# Mutating an antibody Fv against a bacterial capsular biosynthesis protein

The target is a bacterial capsular biosynthesis protein, or possibly one domain of it. The site centres on a helix rich in charged residues and extends over neighbouring loops and a strand.

Target sequence: MMDSFKEGGKKFVFDIDGVIALKREDLDYSQAQPNEKMIRIINALHDMGNTIALFTARGYVTGIDWSDVTKDQMERWGVKYDKLIMGKPNADYYVDDKNLNVEQLYDIFEE

Starting Fv: VH: EVQLVESGGGLVQPGKSLKLSCEASGFTFRLFNMHWVRQAPGRGLESVAYINDDGSDTKYADAVKGRFTVSRDNAKNLLFLQMNILKSEDTAMYYCARLLDSRPYWGQGTMVTVSS VL: DIQMTQSPSSLPASLGDRVTINCQASQDIGSLVNWYQQKPGKAPKLLIYYADRLADGVPSRFSGSGSGRDSSFTISSLESEDIGSYYCQQSAKALRTFGPGTKLEIK

Here is the predicted structure of the unmutated complex.
Amino acid sequence: MMDSFKEGGKKFVFDIDGVIALKREDLDYSQAQPNEKMIRIINALHDMGNTIALFTARGYVTGIDWSDVTKDQMERWGVKYDKLIMGKPNADYYVDDKNLNVEQLYDIFEE
Amino acid sequence: EVQLVESGGGLVQPGKSLKLSCEASGFTFRLFNMHWVRQAPGRGLESVAYINDDGSDTKYADAVKGRFTVSRDNAKNLLFLQMNILKSEDTAMYYCARLLDSRPYWGQGTMVTVSS
Amino acid sequence: DIQMTQSPSSLPASLGDRVTINCQASQDIGSLVNWYQQKPGKAPKLLIYYADRLADGVPSRFSGSGSGRDSSFTISSLESEDIGSYYCQQSAKALRTFGPGTKLEIK
Repeated sequence: MMDSFKEGGKKFVFDIDGVIALKREDLDYSQAQPNEKMIRIINALHDMGNTIALFTARGYVTGIDWSDVTKDQMERWGVKYDKLIMGKPNADYYVDDKNLNVEQLYDIFEE
Repeated sequence: EVQLVESGGGLVQPGKSLKLSCEASGFTFRLFNMHWVRQAPGRGLESVAYINDDGSDTKYADAVKGRFTVSRDNAKNLLFLQMNILKSEDTAMYYCARLLDSRPYWGQGTMVTVSS
Repeated sequence: DIQMTQSPSSLPASLGDRVTINCQASQDIGSLVNWYQQKPGKAPKLLIYYADRLADGVPSRFSGSGSGRDSSFTISSLESEDIGSYYCQQSAKALRTFGPGTKLEIK
């Protein structure tokens, strides 16, 4: 797994809340705090020559445009990414055959 | 160093058109939403237009809807404002801005005067 | 669109005074309000973001508060360099909107 990532040229799509940002129960995303472990992993993946997209449900329920709050956080937290995609449907579960969960990434990067 | 440099302002007659440009440098332009904000002489700040990072979404103030068009060229780091059917009330300093809440950047502005 | 109102429109004050400017949004914007200072002939300068956070390099005499529709901006002890116009700005919607401004004058 790690050796494949080191070759670069892969495309990763990351969620934000619960992944790059610590999970919150309210919908005020201006209060979000960085997940430093995951940010180190994302930046390492990007430095290896991978493409990083961010895909978030922020604002799906409320219709508030959180894109600039999110971009501000990514810049302040030093997250290396290539594209922010809004409009991820809010859901209780995401099921995908290409999925990596947070703990798998921690294990791969020994965090 | 972040820079936003507007150009294309000037004196123009009512009913005519003018195109403003803004050249961005010092940041990854294609990742950020951009804004045009204007200020009439002696007046307050007024948002004119918004365009998202890839240009797929635009918003306009009611006063300019149907007359102004915002666009961007991410390969050249350029933001544009096409202003059609200009009116005297469009006379203002026009600012190009990146309005991230904690780290906004503003250009110096370009003056548009609409007068007969 | 979100309308922003701001009071007072003009604020004469003496050096050392505590100065407060109020802002109200036409709908709930949470804490998504910023405060700018503008000097004549200059682009606006950010002072406060997210209602109560001090922007980098801004003196601690500046502060803000607010949630919902209402927010306020305070200068704890007015200095001569604080002369200028002050604007609140909502960031809850893509098209940002500004309050009409408060002209702060020393006297």

Numbering is sequential along each chain, and antibody residues are marked heavy or light. All structures and outcomes here come from computational prediction rather than measurement, and real binding may differ.

## 1. Heavy Asn33Gln

Heavy Asn33, in CDR-H1, hydrogen-bonds to target Ser67 and Asp68 and rests against Asp68 and Lys71. Lengthening it to glutamine is notable because it severely impairs predicted binding. The complex cannot be modelled reliably, perhaps because the extra methylene pushes the amide past its partners. Asparagine stays.

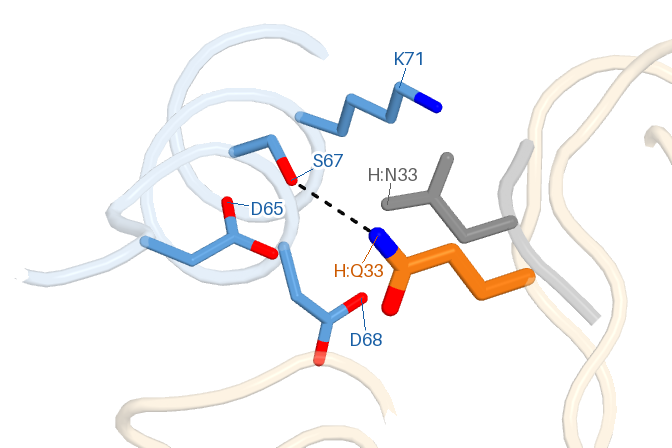
Heavy Asn33Gln, with the old side chain gray, the new one orange, and target Asp65, Ser67, Asp68 and Lys71 blue. In every panel, a dashed line is a polar contact in that particular model; some don't hold up in repeat predictions, and the text doesn't count them.

## 2. Heavy Tyr50Ile

Heavy Tyr50, in CDR-H2, only grazes target Asp65 and Ser67. Against the best design so far, still the starting Fv, isoleucine is predicted to bind more weakly. It makes no lasting target contact, although heavy Asn33 gains a hydrogen bond to target Lys71. The ring may support nearby binding residues, and it is retained.

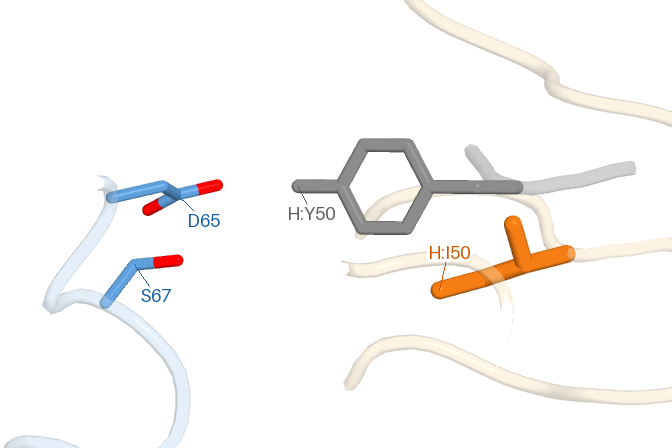
Heavy Tyr50Ile beside target Asp65 and Ser67.

## 3. Heavy Asp53Asn

Heavy Asp53, in CDR-H2, forms a salt bridge with target Lys71. With asparagine on the binder, predicted binding falls far below the best design so far. No dependable binding arrangement emerges. The two side chains are similar in size, so the lost negative charge is the likely cause. Aspartate stays.

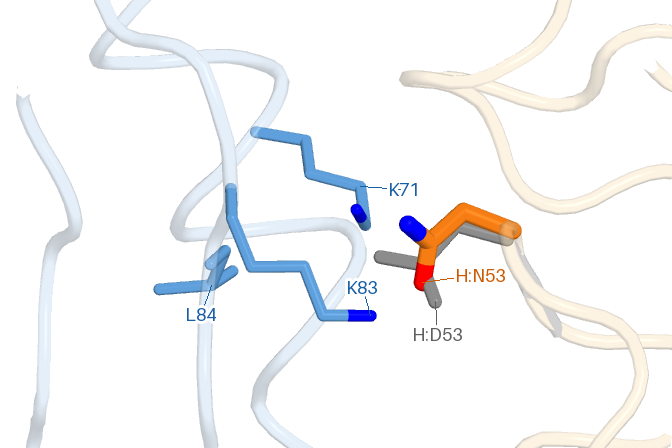
Heavy Asp53Asn, laid onto the earlier design's pose, with target Lys71, Lys83 and Leu84.

## 4. Heavy Phe32Tyr

Heavy Phe32, in CDR-H1, lies against target Lys71. The outcome of mutating it to tyrosine is a predicted gain in binding. The ring keeps its contact, and the added hydroxyl hydrogen-bonds to target Glu75, which probably explains the gain. Light Lys93 also picks up a hydrogen bond to the backbone of target Gly63. The mutation is carried forward.

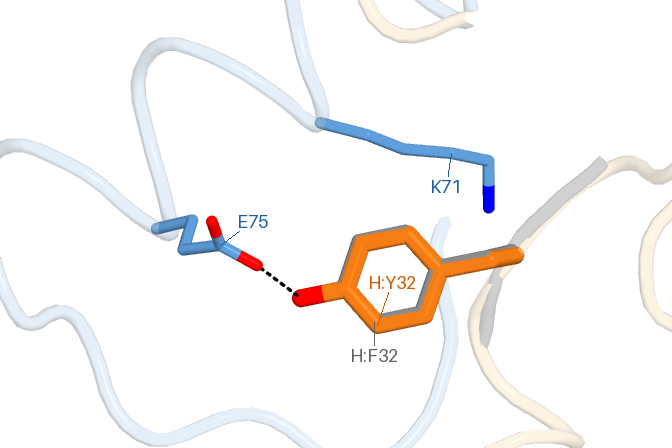
Heavy Phe32Tyr with target Lys71 and Glu75.

## 5. Heavy Leu31Tyr

Heavy Leu31, in CDR-H1, nestles against target Tyr81 and Asp82 while its backbone hydrogen-bonds to target Lys71. Tyrosine here is expected to destabilize the complex greatly. The backbone bond survives, but the packing gives way to a hydrogen bond with the backbone of target Tyr81, apparently a poor substitute for leucine's fit. Leucine stays.

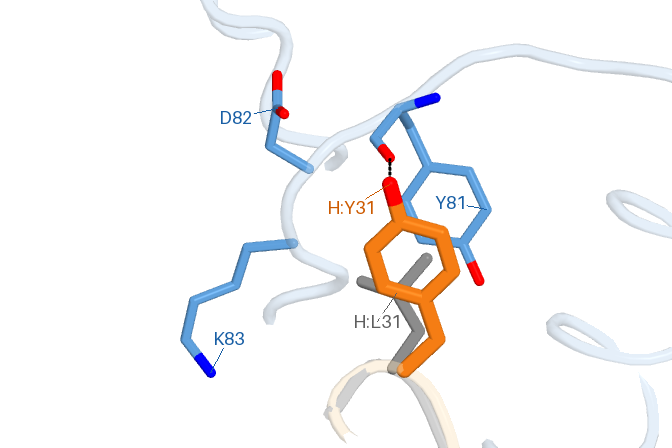
Heavy Leu31Tyr near target Tyr81, Asp82 and Lys83.

## 6. Heavy Asn33Ser

This design shortens heavy Asn33, the hydrogen-bond partner of target Ser67 and Asp68. Serine deserves a look because it sharply impairs modelled binding. The Fv has no reliable placement, and a short hydroxyl plausibly cannot span both partners as the amide does. The mutation is dropped.

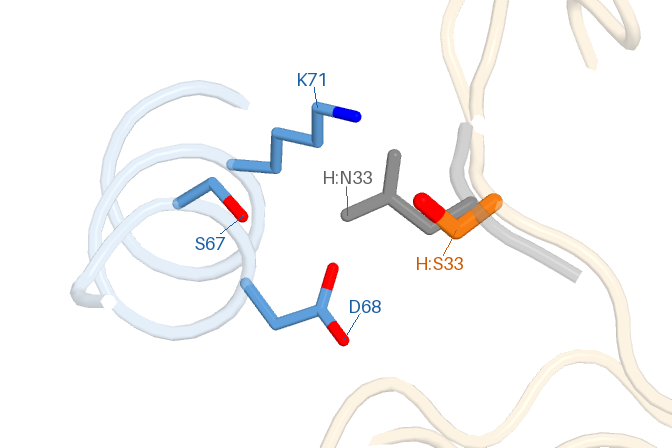
Heavy Asn33Ser with target Ser67, Asp68 and Lys71.

## 7. Heavy Asn33Tyr

The same heavy Asn33, next to target Ser67, Asp68 and Lys71, now becomes aromatic. Compared with the best design so far, predicted binding is far weaker. Again there is no trustworthy complex to inspect, but the three replacements together suggest that both asparagine's length and its amide matter. It stays.

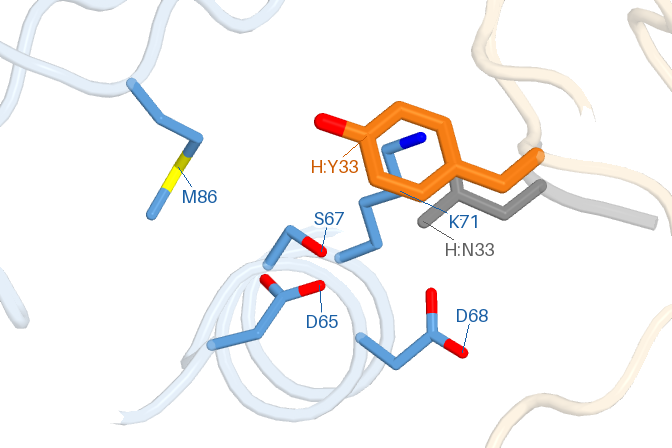
Heavy Asn33Tyr among target Asp65, Ser67, Asp68, Lys71 and Met86.

## 8. Light Gly30Tyr

Light Gly30, in CDR-L1, has no consistent target contact. With tyrosine there, predicted binding rises above the best design so far. The ring settles against target Leu27, Asp28, Ile64 and Trp66, probably burying a largely hydrophobic patch that glycine leaves open. The light Ser31 backbone also gains a hydrogen bond to target Asp28, and light Ala92 meets target Ile64. The mutation joins heavy Phe32Tyr.

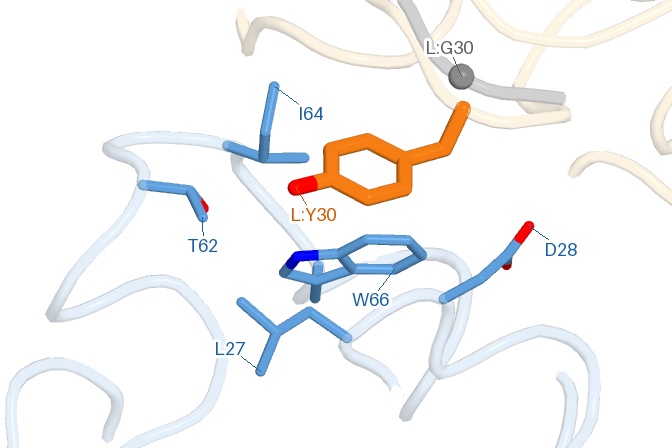
Light Gly30Tyr with target Leu27, Asp28, Thr62, Ile64 and Trp66.

## 9. Heavy Arg98Ser

Heavy Arg98, in CDR-H3, makes a salt bridge with target Glu75. The result of substituting serine is a loss of predicted binding. Serine makes no steady contact, and heavy Tyr32 no longer leans on target Lys71, so arginine may both pair with the acid and position that ring. Arginine stays.

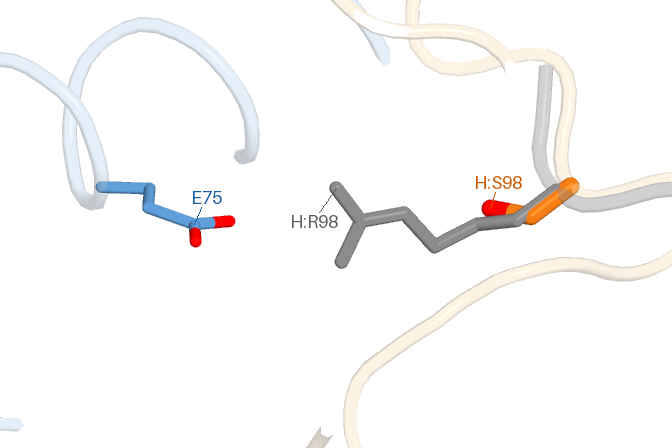
Heavy Arg98Ser with target Glu75.

## 10. Heavy Leu100Tyr

Heavy Leu100, in CDR-H3, sits against Asp68, Lys71 and Asp72 on the target helix. Mutation to tyrosine destabilizes the modelled complex. It touches the same three residues, while target Lys71 gains a hydrogen bond from heavy Asn33 and loses its packing with heavy Tyr32. The larger ring may disturb its neighbours, and leucine is retained.

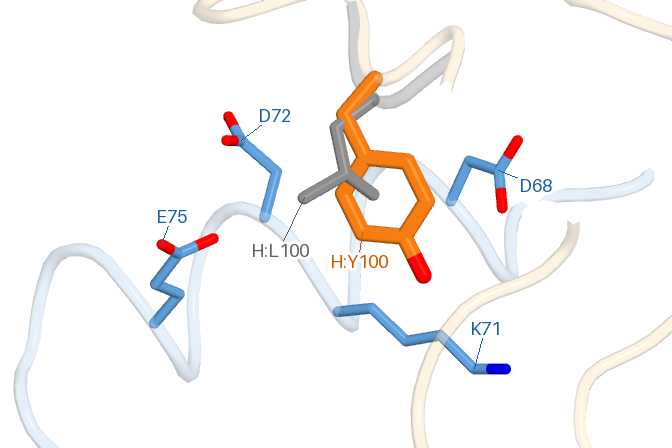
Heavy Leu100Tyr beside target Asp68, Lys71, Asp72 and Glu75.

## 11. Light Leu32Pro

Light Leu32, in CDR-L1, contacts target Trp66. Proline is of interest here because it impairs predicted binding. That contact disappears, light Tyr30 leaves target Leu27, and light Ser31 and Arg53 lose hydrogen bonds to target Ser30, though heavy Ser102 gains one to target Arg76. Proline probably distorts the loop, and it is not kept.

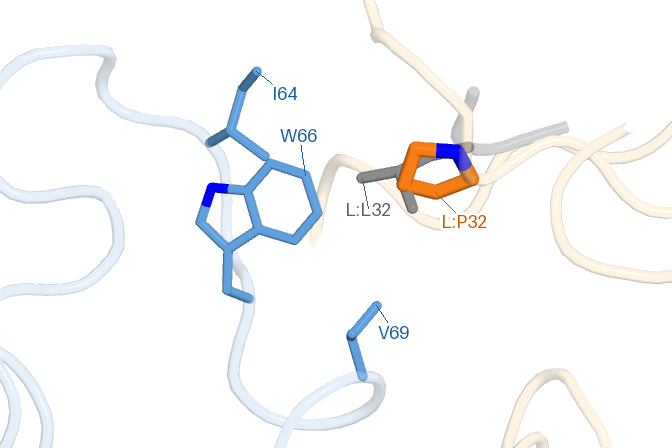
Light Leu32Pro with target Ile64, Trp66 and Val69.

## 12. Light Tyr50Phe

Light Tyr50, in CDR-L2, lies against target Ser30 and Val69 and hydrogen-bonds to target Asp72. Relative to the best design so far, phenylalanine is predicted to be about equivalent. The packing remains without the bond, while heavy Ser102 bonds to target Arg76 and heavy Arg103 touches target Glu75. The hydroxyl may be dispensable, or its loss offset. Tyrosine stays.

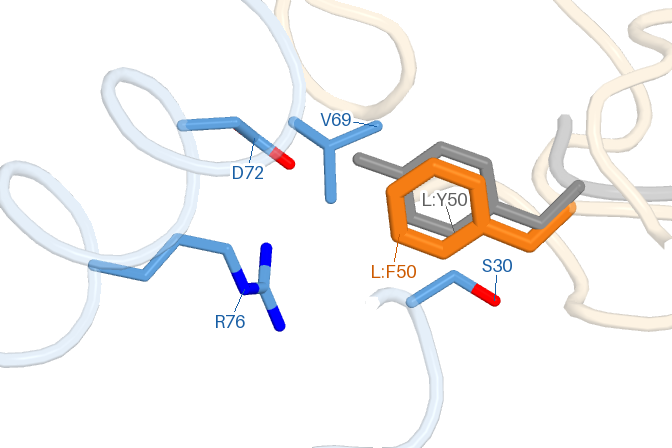
Light Tyr50Phe near target Ser30, Val69, Asp72 and Arg76.

## 13. Heavy Asp101Ser

Heavy Asp101, in CDR-H3, just brushes target Val69. With serine in its place, computed binding is up on the best design so far. Serine has no persistent target contact, so contacts do not explain the gain. Removing a negative charge near the helix bearing target Asp68 and Asp72 may ease repulsion. The mutation is carried forward with both new tyrosines.

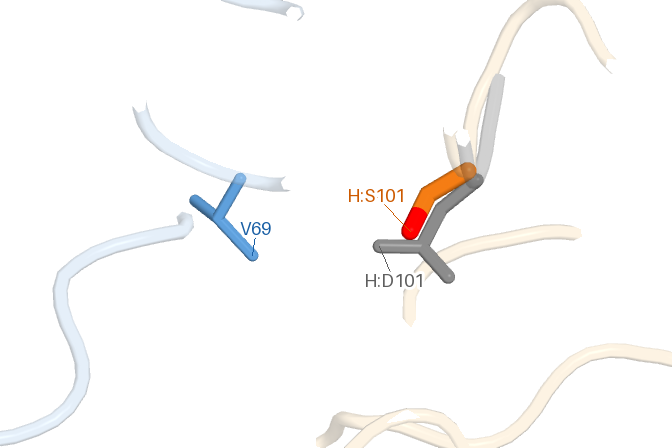
Heavy Asp101Ser with target Val69.

## 14. Heavy Ser102Ile

Heavy Ser102, in CDR-H3, hydrogen-bonds to target Asp72 and Arg76, and its backbone also bonds to that aspartate. The outcome of introducing isoleucine is a predicted loss of binding. Packing replaces those bonds, likely a poor trade beside two charged residues. Heavy Leu31, heavy Leu100 and light Arg53 also lose contacts. Serine stays.

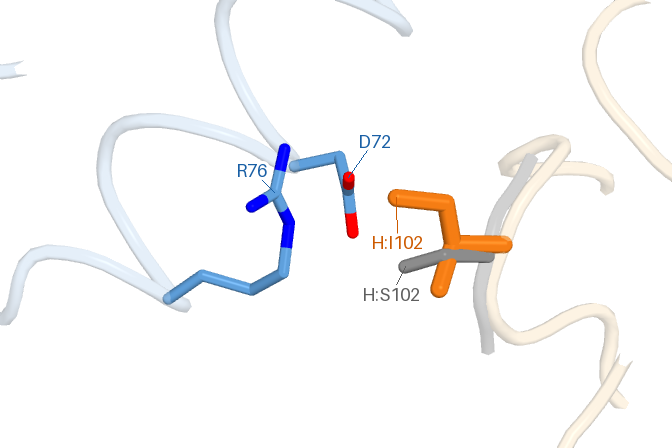
Heavy Ser102Ile beside target Asp72 and Arg76.

## 15. Light Val33Leu

Light Val33, in CDR-L1, makes no regular contact with the target. Leucine leaves the predicted stability of the complex essentially unchanged. It does not engage the target either. Elsewhere, heavy Arg30 gains a salt bridge to target Asp82, while heavy Arg103 approaches the like-charged target Arg76. Valine is retained.

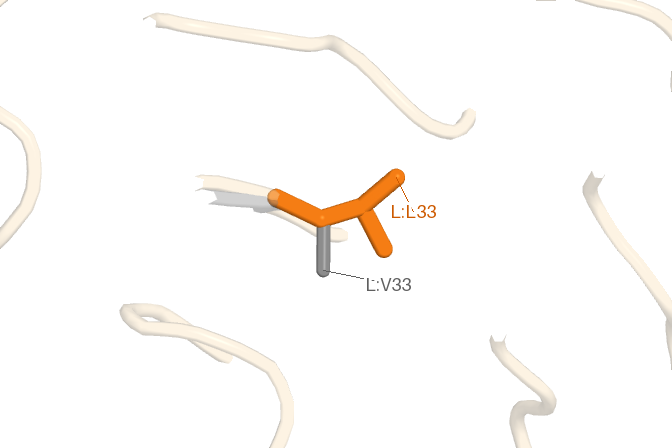
Light Val33Leu, with no target residue close enough to draw.

## 16. Heavy Leu99Phe

Heavy Leu99, in CDR-H3, has only a glancing contact with target Asp68. Phenylalanine is worth noting because it hardly moves predicted binding. Its contact is just as marginal, suggesting that the extra bulk goes unused. Leucine stays.

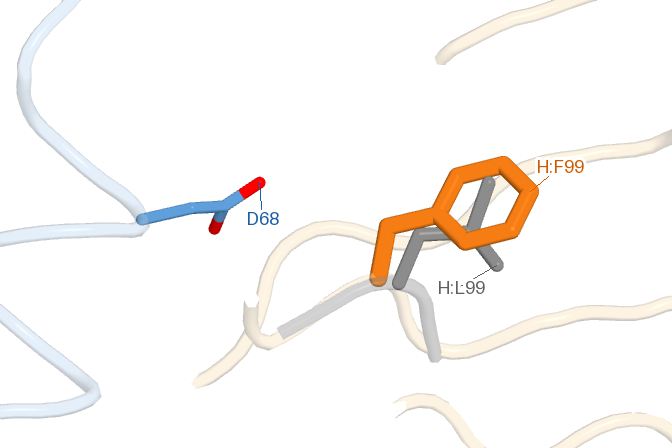
Heavy Leu99Phe with target Asp68.

## 17. Heavy Tyr32Trp

Heavy Tyr32 rests on target Lys71 and hydrogen-bonds to target Glu75. Versus the best design so far, tryptophan gives weaker modelled binding. It touches both residues without the hydrogen bond, and heavy Arg98 loses its salt bridge to target Glu75. Heavy Leu31 and Leu100 also lose some packing, so the indole seems too bulky. Tyrosine stays.

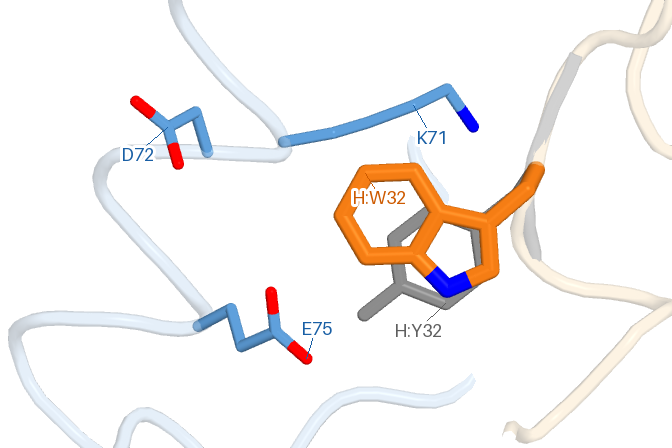
Heavy Tyr32Trp near target Lys71, Asp72 and Glu75.

## 18. Heavy Leu31Val

This design shortens heavy Leu31, which fits against target Tyr81 and Asp82. The result is a large loss of predicted binding. Valine keeps only the backbone hydrogen bond to target Lys71. Since tyrosine loses the same packing, leucine's particular reach and shape appear to matter. The mutation is dropped.

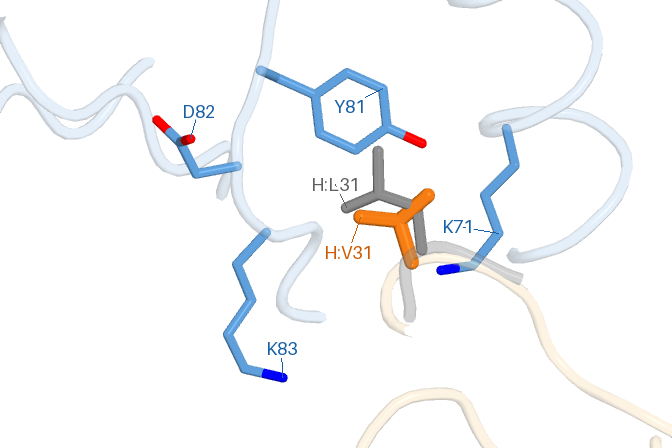
Heavy Leu31Val with target Lys71, Tyr81, Asp82 and Lys83.

## The final design

The best design overall is design 13, which carries heavy Phe32Tyr, light Gly30Tyr and heavy Asp101Ser. It is predicted to bind far better than the starting Fv, with a confidently modelled interface.

Final Fv: VH: EVQLVESGGGLVQPGKSLKLSCEASGFTFRLYNMHWVRQAPGRGLESVAYINDDGSDTKYADAVKGRFTVSRDNAKNLLFLQMNILKSEDTAMYYCARLLSSRPYWGQGTMVTVSS VL: DIQMTQSPSSLPASLGDRVTINCQASQDIYSLVNWYQQKPGKAPKLLIYYADRLADGVPSRFSGSGSGRDSSFTISSLESEDIGSYYCQQSAKALRTFGPGTKLEIK

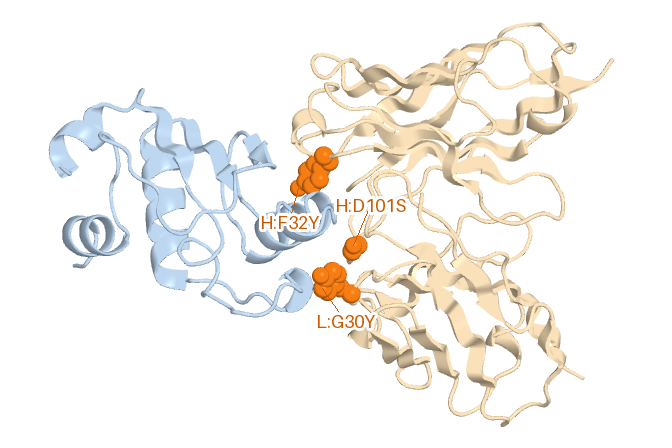
The whole final complex, with the target pale blue, the binder pale orange and the side chains that differ from the start as orange spheres.

## What this target wants from a binder

The predictions favor closely matched polar partners along the target helix: heavy Asn33 for Ser67 and Asp68, heavy Asp53 for Lys71, heavy Tyr32 and Arg98 for Glu75, and heavy Ser102 for Asp72 and Arg76. For packing, they favor leucine at heavy 31, heavy 100 and light 32, and tyrosine at light 30 over the patch around target Ile64 and Trp66. They also prefer tyrosine to isoleucine at heavy 50, and serine to aspartate at heavy 101. Light 50, light 33 and heavy 99 tolerate the conservative mutations tried.

The predictions argue most strongly against resizing heavy Asn33 or Leu31 and against neutralizing heavy Asp53. They also disfavor extra bulk at heavy Tyr32 or Leu100, loss of heavy Arg98, a hydrophobic side chain at heavy 102, and proline at light 32.